The target is a bacterial protein containing an SCP orthologue domain.

Target sequence: MSAKRRTDPAVGQQALAAWCSARTCSASGIDRRTLATAVRYALEEFAARHPGGSVEVRVPPFGVTQAVAGPRHTRGTPPSTVESDPSTWLALVTGDADFAAAVGQNSVAASGVRSDISHLLPLFDAQGRSLG

The starting minibinder has 89 residues: MEVRADVLYLEGGVEIGDEELLRLAAEFARTQSPAVAERLKALLRRYMEEEGASRIIIWIEDDRGLREAEVEDPDRPIVLRRLPPFASQ

The predicted pose of the binder on its target:
Amino acid sequence: MSAKRRTDPAVGQQALAAWCSARTCSASGIDRRTLATAVRYALEEFAARHPGGSVEVRVPPFGVTQAVAGPRHTRGTPPSTVESDPSTWLALVTGDADFAAAVGQNSVAASGVRSDISHLLPLFDAQGRSLG
Amino acid sequence: MEVRADVLYLEGGVEIGDEELLRLAAEFARTQSPAVAERLKALLRRYMEEEGASRIIIWIEDDRGLREAEVEDPDRPIVLRRLPPFASQ
């Protein structure tokens, strides 16, 4: 059994919905555990929808995944990487942020020839419901 | 101090919740002690062998900021690098 998906989709969906709700109501935040769950769920959904190993998506300090069809970079060659903080990652996957704009603002660190994942986003609507 | 470790292999990451690993990583981050490093390496080697992982990423978050170690060969020195802050967080 693969260990790639460890977040119960219902629990992950609830965490993402909570984040989306908190975003529109700035007077309330979410706790760190809920944020981490939403991040991991979104990483797992990204990898599930775009299986492969050509791109590594990193969201320190909460999670990392490998995804997207194409050549793997496993023998001393750096992989293509996309790295961002949790809020930026969740904004990208819910359509609240544009990938190219985020790279230009240094909200996303994108490296490698395959790092432009803009055509694979968003994964969810503005309320965190799956687009699929 | 928060310490998180992910087990990376070619098909994705798996979070490690091992209290001993997390405690040793935190102590190493504080002290840079060679003795702690050797204990940490031994535990990482066991994890990589048992889980079949090719790489482990360790993130340390504390009042000094966010630091990262990527371990592909647990027999090599463990190096903590500071990650630059992003525009949001």

The site centres on target Pro60, Pro61, Phe62, Gly63 and Val64, a nonpolar stretch running from a loop into a strand. Around it lie the target's charged Arg32, Arg40, Glu56, Arg58 and Glu83. Every structure and effect described here is a prediction, and none rests on a binding measurement.

Each design edits the binder and is compared with the parent sequence, meaning the best design up to that point.

## Design 1: Leu66→Tyr, Phe86→Met

Leu66, in the binder's fourth strand, rests on target Pro60, while the loop residue Phe86 covers target Glu83, Ser84, Asp85 and Ala109. Predicted affinity decreases. Tyr66 moves to target Pro61, and Met86 reaches only target Ser84 and Val108, so poorer packing at either spot could be responsible.

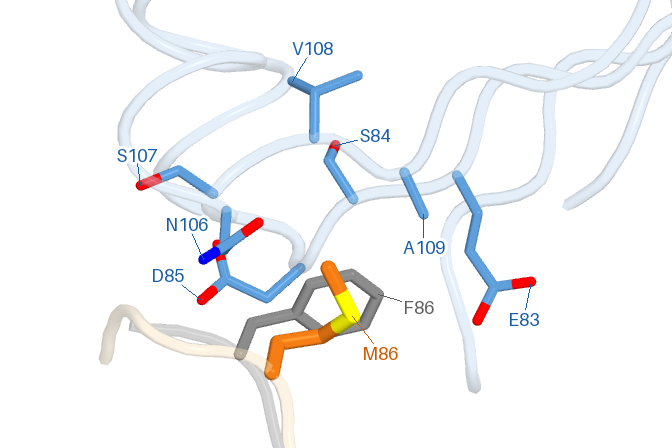
Phe86→Met near target Glu83, Ser84 and Val108, with the old side chain gray, the new one orange and target residues blue. Dashes in these pictures mark polar contacts in a single prediction; the description keeps to bonds found in a majority of the models.

## Design 2: Glu11→Asp, Glu70→Asp

Glu11 grazes target Gln66 and Arg72 from a loop, and Glu70 in strand four forms a salt bridge with target Arg58. Shortening both leaves predicted affinity about level. The binder shifts and Asp70 keeps the bridge, though near the negative target Glu56. New contacts elsewhere may offset that repulsion. The parent sequence stays.

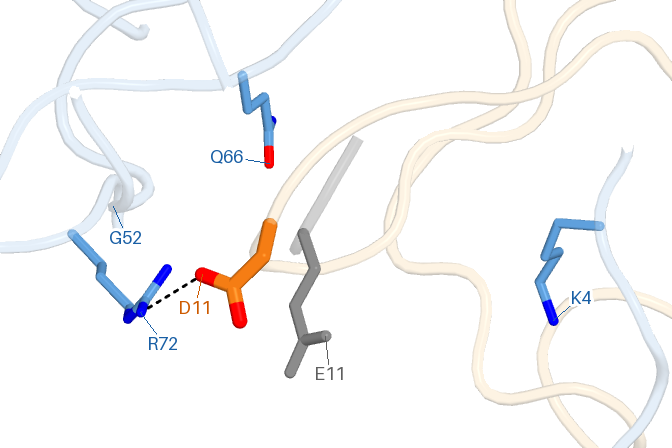
Glu11→Asp beside target Gly52, Gln66 and Arg72.

## Design 3: Arg55→Asn, Phe86→Asn

Arg55 in strand three pairs with target Glu56, close to target Arg58, and Phe86 lies on the patch around target Ser84. The edits are expected to hurt. In a shifted pose, Asn55 has no lasting partner and Asn86 hydrogen bonds to the backbone of target Asn106, probably a poor exchange for a salt bridge and a packed ring.

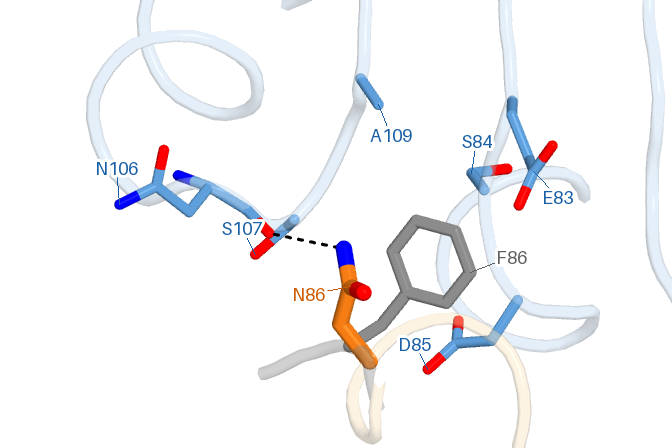
Phe86→Asn with target Ser84, Asp85 and Asn106.

## Design 4: Glu15→Arg, Glu68→Lys

Glu15 in strand two bridges to target Arg40, as Glu68 in strand four does to target Arg58. With both charges reversed, predicted affinity decreases. Each new positive side chain still faces its target arginine, which likely turns attraction into repulsion.

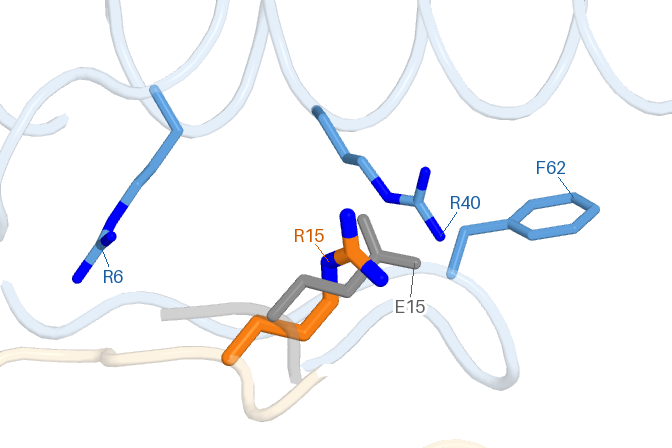
Glu15→Arg among target Arg6, Arg40 and Phe62.

## Design 5: Glu61→Arg, Leu83→Phe

Glu61 in strand three pairs with target Arg32, and Leu83 leans on target Pro60 from a loop. Predicted affinity decreases sharply, and the binder cannot be placed reliably. Charge repulsion and crowding by the ring are both plausible, but there are no contacts to check.

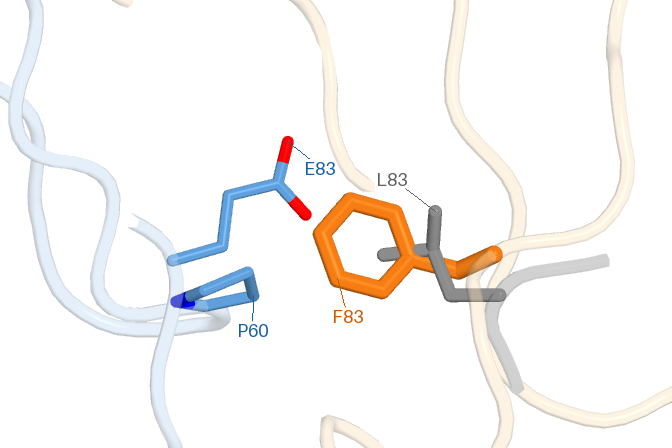
Leu83→Phe next to target Pro60 and Glu83.

## Design 6: Leu8→Arg, Trp59→Gln

Leu8 in strand one touches target Val64, while Trp59 in strand three spans target Pro60, Pro61, Gly63 and Val64. This pair is expected to hurt badly. No trustworthy complex emerges, perhaps because two polar side chains now face the nonpolar centre of the site.

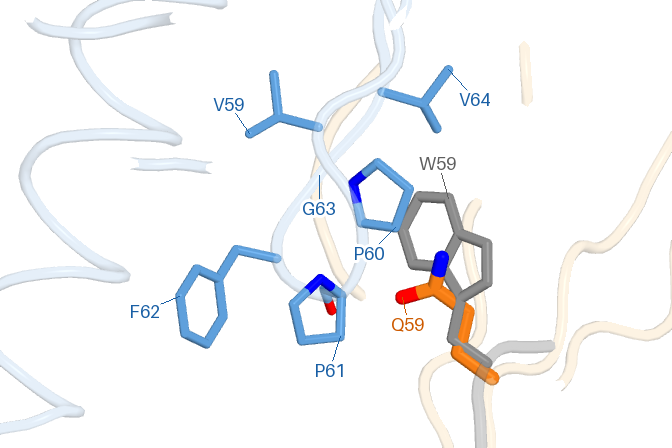
Trp59→Gln overlaid on the parent's pose, with target Val59 through Val64.

## Design 7: Glu2→Gln, Leu66→Met

Glu2 in strand one forms a salt bridge with target Arg32, and Leu66 sits on target Pro60. The result is a decrease in predicted affinity. Met66 contacts target Pro60 and Pro61, whereas Gln2 holds nothing steadily, making the lost charge pair the likelier cause.

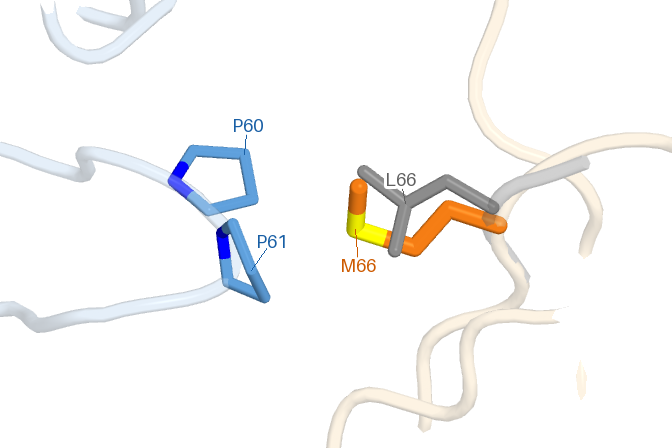
Leu66→Met against target Pro60 and Pro61.

## Design 8: Leu10→Pro, Phe86→Leu

The loop residue Leu10 contacts target Thr74, and Phe86 covers the target's Ser84 patch. Predicted affinity hardly moves, so neither edit is kept. Pro10 only brushes the target, and Leu86 retains target Ser84 and Asp85. Extra packing by binder Leu8 may make up the difference.

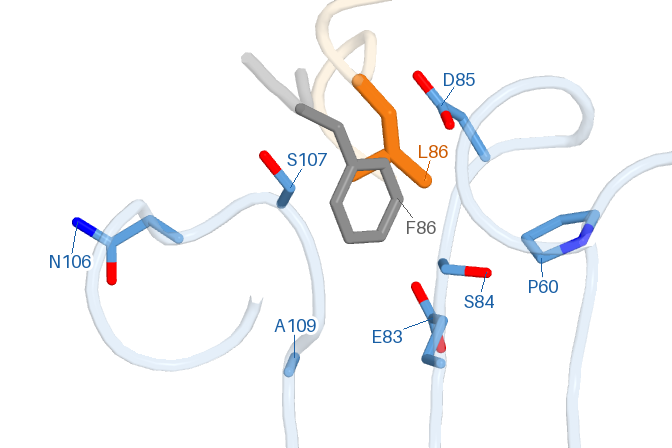
Phe86→Leu by target Glu83, Ser84 and Asp85.

## Design 9: Val14→Glu, Phe86→Leu

Val14 in strand two skims target Ala3 and Arg6, while Phe86 again starts on the Ser84 patch. Predicted affinity increases. Glu14 forms salt bridges with target Lys4 and Arg6, and Leu86 meets target Ser84 and Ser107. Since Leu86 also appears in the neutral design 8, the bridges probably explain the gain. Both edits enter the parent sequence.

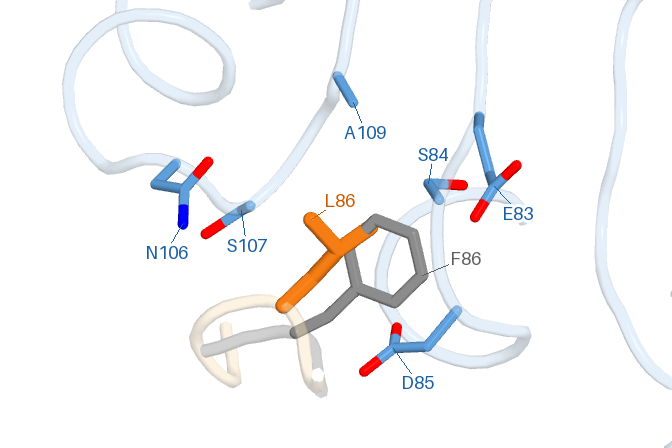
Phe86→Leu with target Ser84, Asn106 and Ser107.

## Design 10: Glu11→Tyr, Ser88→Tyr

Both loop residues make only glancing contacts, Glu11 around target Gln66 and Ser88 with target Asp85 and Ser107. The two tyrosines are expected to hurt. Tyr11 hydrogen bonds to target Glu56 and Tyr88 lies against target Asp85, but the binder shifts and its Arg4 loses target Phe62, which may outweigh those gains.

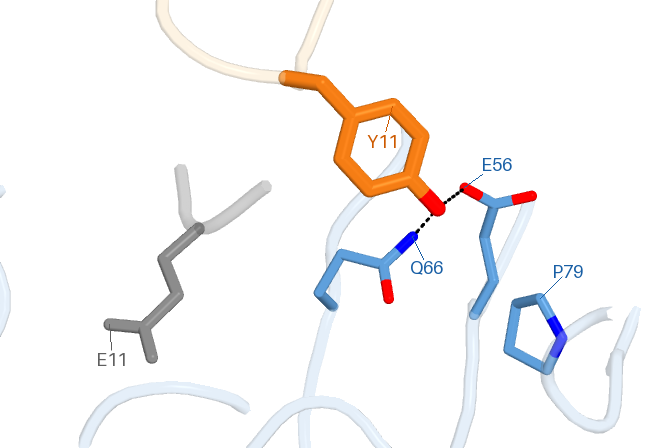
Glu11→Tyr near target Glu56 and Gln66, with the old binder overlaid on the new pose.

## Design 11: Tyr9→Asp, Trp59→Met

Tyr9, in a loop, makes a backbone hydrogen bond to target Gln66, and Trp59 covers most of target Arg58 through Val64. Predicted affinity is essentially unchanged, and the parent sequence stands. Asp9 loses the bond, but Met59 keeps nearly all the tryptophan's partners and binder Leu8 packs more widely. A long, flexible nonpolar chain can apparently stand in for the ring.

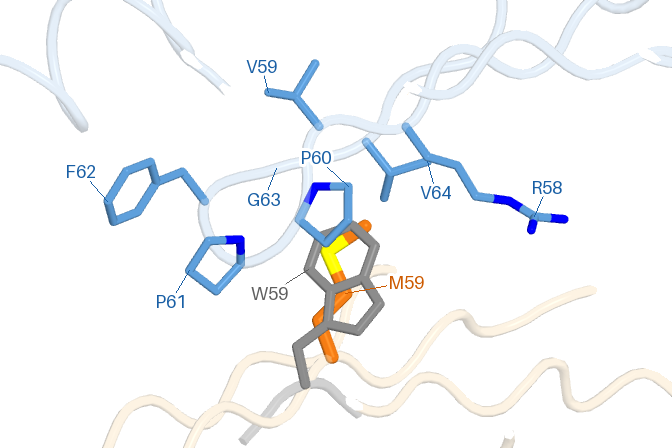
Trp59→Met over target Arg58 through Val64.

## Design 12: Glu14→Ala, Arg55→Val

Glu14 pairs with target Lys4 and Arg6, and Arg55 with target Glu56. A large decrease in predicted affinity follows, with no dependable pose. Removing salt bridges at two separate places is the likely reason, though their shares cannot be separated.

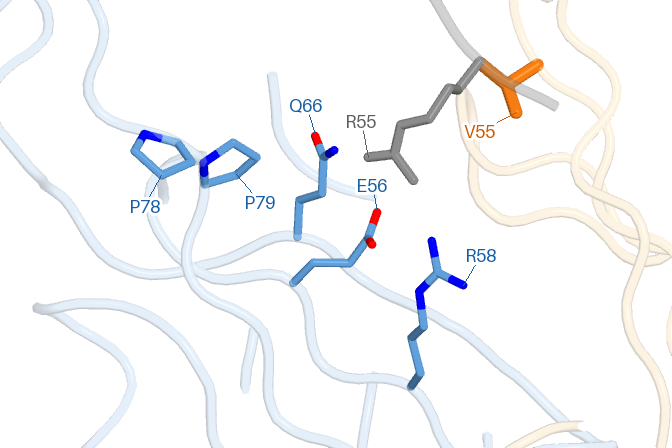
Arg55→Val beside target Glu56 and Arg58.

## Design 13: Arg4→Glu, Trp59→Leu

Arg4 in strand one lies near target Arg40, packing against target Phe62 and hydrogen bonding to its backbone. Trp59 covers the central stretch. Together the edits are expected to hurt greatly. The binder's placement becomes uncertain, so any reason is tentative: leucine may lack methionine's reach, or glutamate may suit the Phe62 surface poorly.

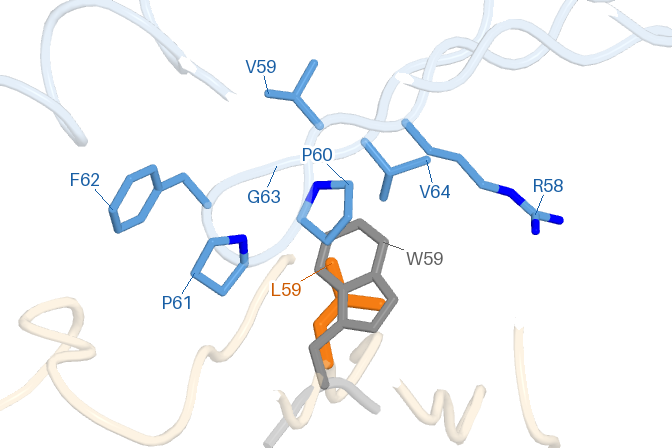
Trp59→Leu with target Pro60, Pro61 and Val64.

## Design 14: Leu66→Trp, Gln89→Tyr

Leu66 rests on target Pro60 and Pro61, while the terminal Gln89 lightly touches the area around target Thr88. Here predicted affinity decreases. Trp66 keeps only Pro61, Tyr89 finds no firm contact, and binder Leu83 loses Pro60. As with tyrosine in design 1, a large ring at position 66 may fit the prolines poorly.

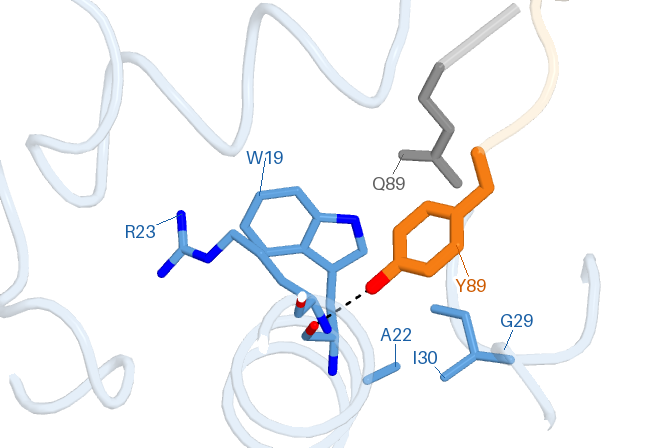
Gln89→Tyr near target Trp19, Ala22 and Arg23, with the old binder overlaid on the new pose.

## Design 15: Arg55→Met, Leu86→Ile

Arg55 bridges to target Glu56, and Leu86 contacts target Ser84 and Ser107. Predicted affinity decreases steeply. Met55 has no stable partner, and Ile86 merely grazes target Asp85. Every replacement of Arg55 so far accompanies a loss, suggesting that its bridge matters, although isoleucine's branching may contribute.

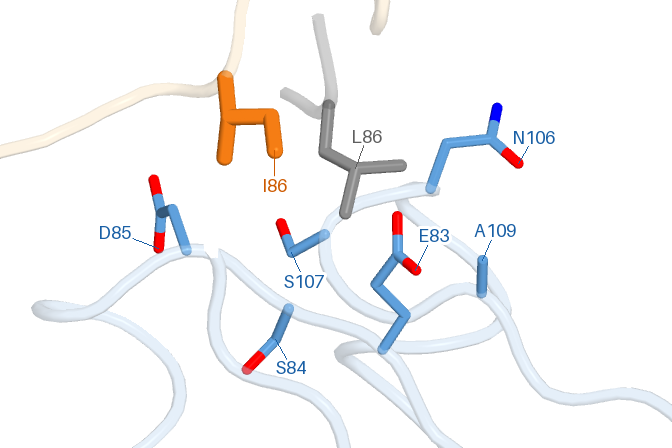
Leu86→Ile among target Ser84, Asp85 and Ser107.

## Design 16: Arg4→Phe, Gly17→Glu

Arg4 holds target Phe62 close to the positive target Arg40, and the loop residue Gly17 has no regular partner. These edits are expected to help, and both join the parent sequence. Phe4 settles on target Pro61 and Phe62. Glu17 forms a salt bridge with target Arg5 and a backbone hydrogen bond with target Ala3. Relieved repulsion, nonpolar packing and the new bridge could all contribute.

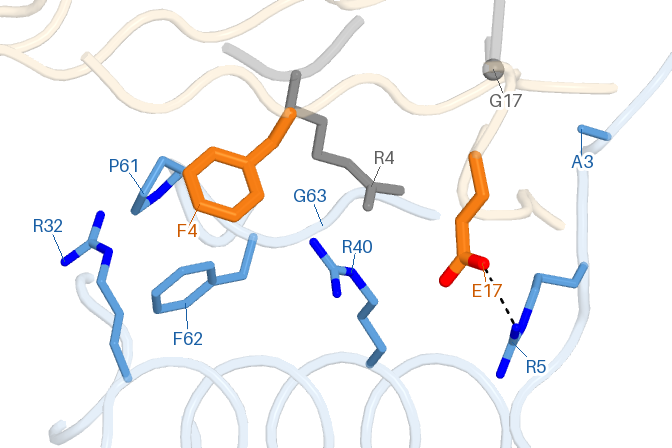
Arg4→Phe and Gly17→Glu with target Ala3, Arg5, Pro61 and Phe62.

## Design 17: Asp6→Asn, Leu8→Phe

Along strand one, Asp6 touches target Gly63 and Val64, and Leu8 touches target Val64, Thr65 and Gln66. Predicted affinity increases, and both edits are carried forward. Asn6 stays on Val64, Phe8 spans target Glu56, Val64 and Gln66, and binder Phe4 extends its packing. A neutral amide and a broader ring probably suit this uncharged target strand better.

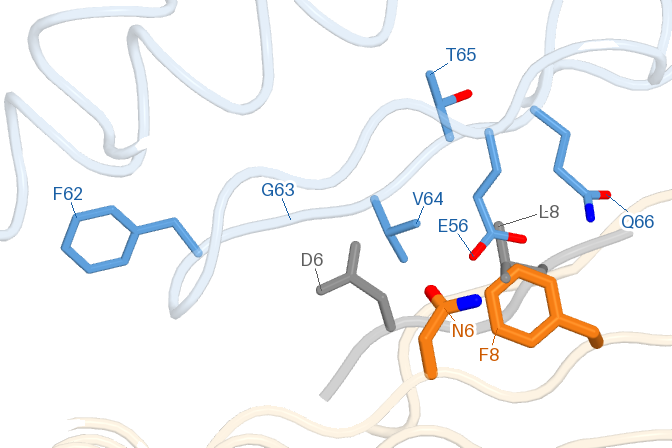
Asp6→Asn and Leu8→Phe along target Glu56, Val64 and Gln66.

## Design 18: Glu11→Pro, Glu61→Asp

Glu11 just reaches target Arg72, while Glu61 pairs with target Arg32 and lies against target Pro61. The combination is expected to hurt severely. Pro11 meets target Gln66, and Asp61 keeps the bridge but loses Pro61. The binder shifts, taking its Phe4 off target Gly63 and Val64. Either a stiffer loop or a shorter acid could cause that movement.

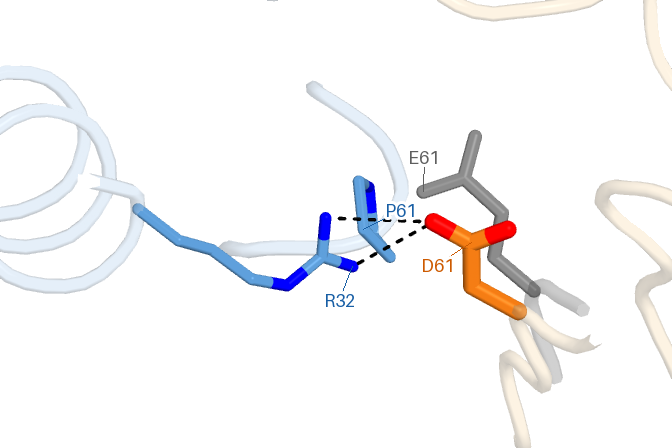
Glu61→Asp beside target Arg32 and Pro61.

## Design 19: Glu70→Asp, Leu86→Phe

Glu70 bridges to target Arg58, and Leu86 contacts target Glu83, Ser84 and Asn106. Predicted affinity decreases. Phe86 touches more of the target, but Asp70 scarcely reaches Arg58. The lost bridge is a plausible cause, consistent with the neutral design 2, where aspartate keeps it.

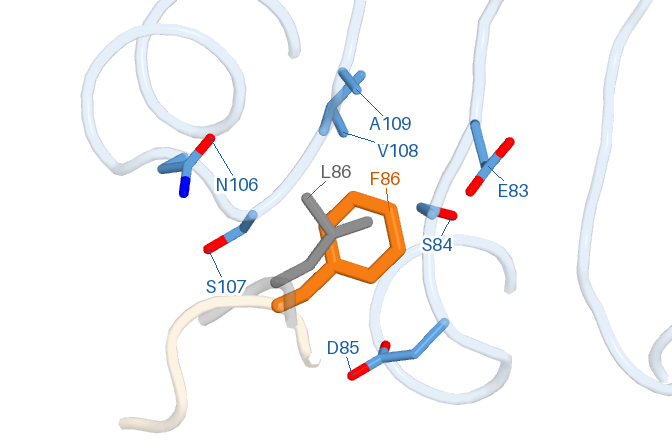
Leu86→Phe with target Glu83, Ser84 and Ala109.

## What the target wants

Design 17 is the best overall, with a confidently modelled interface and far higher predicted affinity than the start. It carries Arg4→Phe, Asp6→Asn, Leu8→Phe, Val14→Glu, Gly17→Glu and Phe86→Leu.

Final sequence: MEVFANVFYLEGGEEIEDEELLRLAAEFARTQSPAVAERLKALLRRYMEEEGASRIIIWIEDDRGLREAEVEDPDRPIVLRRLPPLASQ

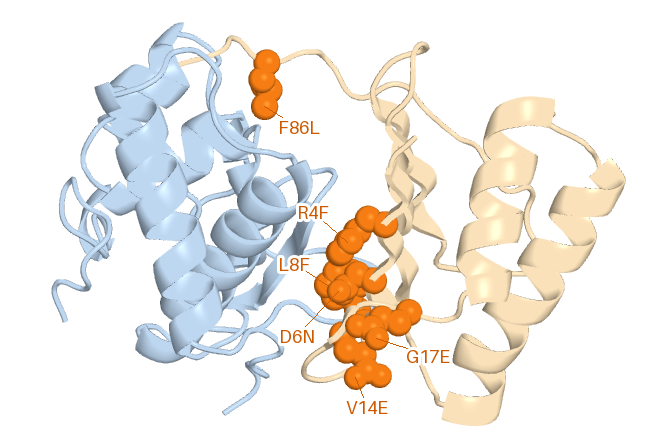
The final complex, with the target pale blue, the binder pale orange and side chains that differ from the start as orange spheres.

Because the edits come in pairs, individual roles are inferred. The predictions favor an uncharged, largely aromatic surface over target Pro60 through Val64, supplied by binder Phe4, Asn6, Phe8 and Trp59, with methionine apparently tolerated at 59. Leucines at binder positions 66 and 83 fit the prolines, and another suffices at 86.

Around that centre, they favor complementary charges. Binder Glu2 and Glu61 meet target Arg32, binder Glu68 and Glu70 meet target Arg58, and binder Arg55 meets target Glu56. Binder Glu14 and Glu17 engage the target's basic N-terminus, pairing with Lys4 and Arg6 in the final model.

The predictions argue against removing or reversing these charges, shortening acids that need their reach, placing large rings at binder position 66, or putting polar side chains at positions 8 and 59 together.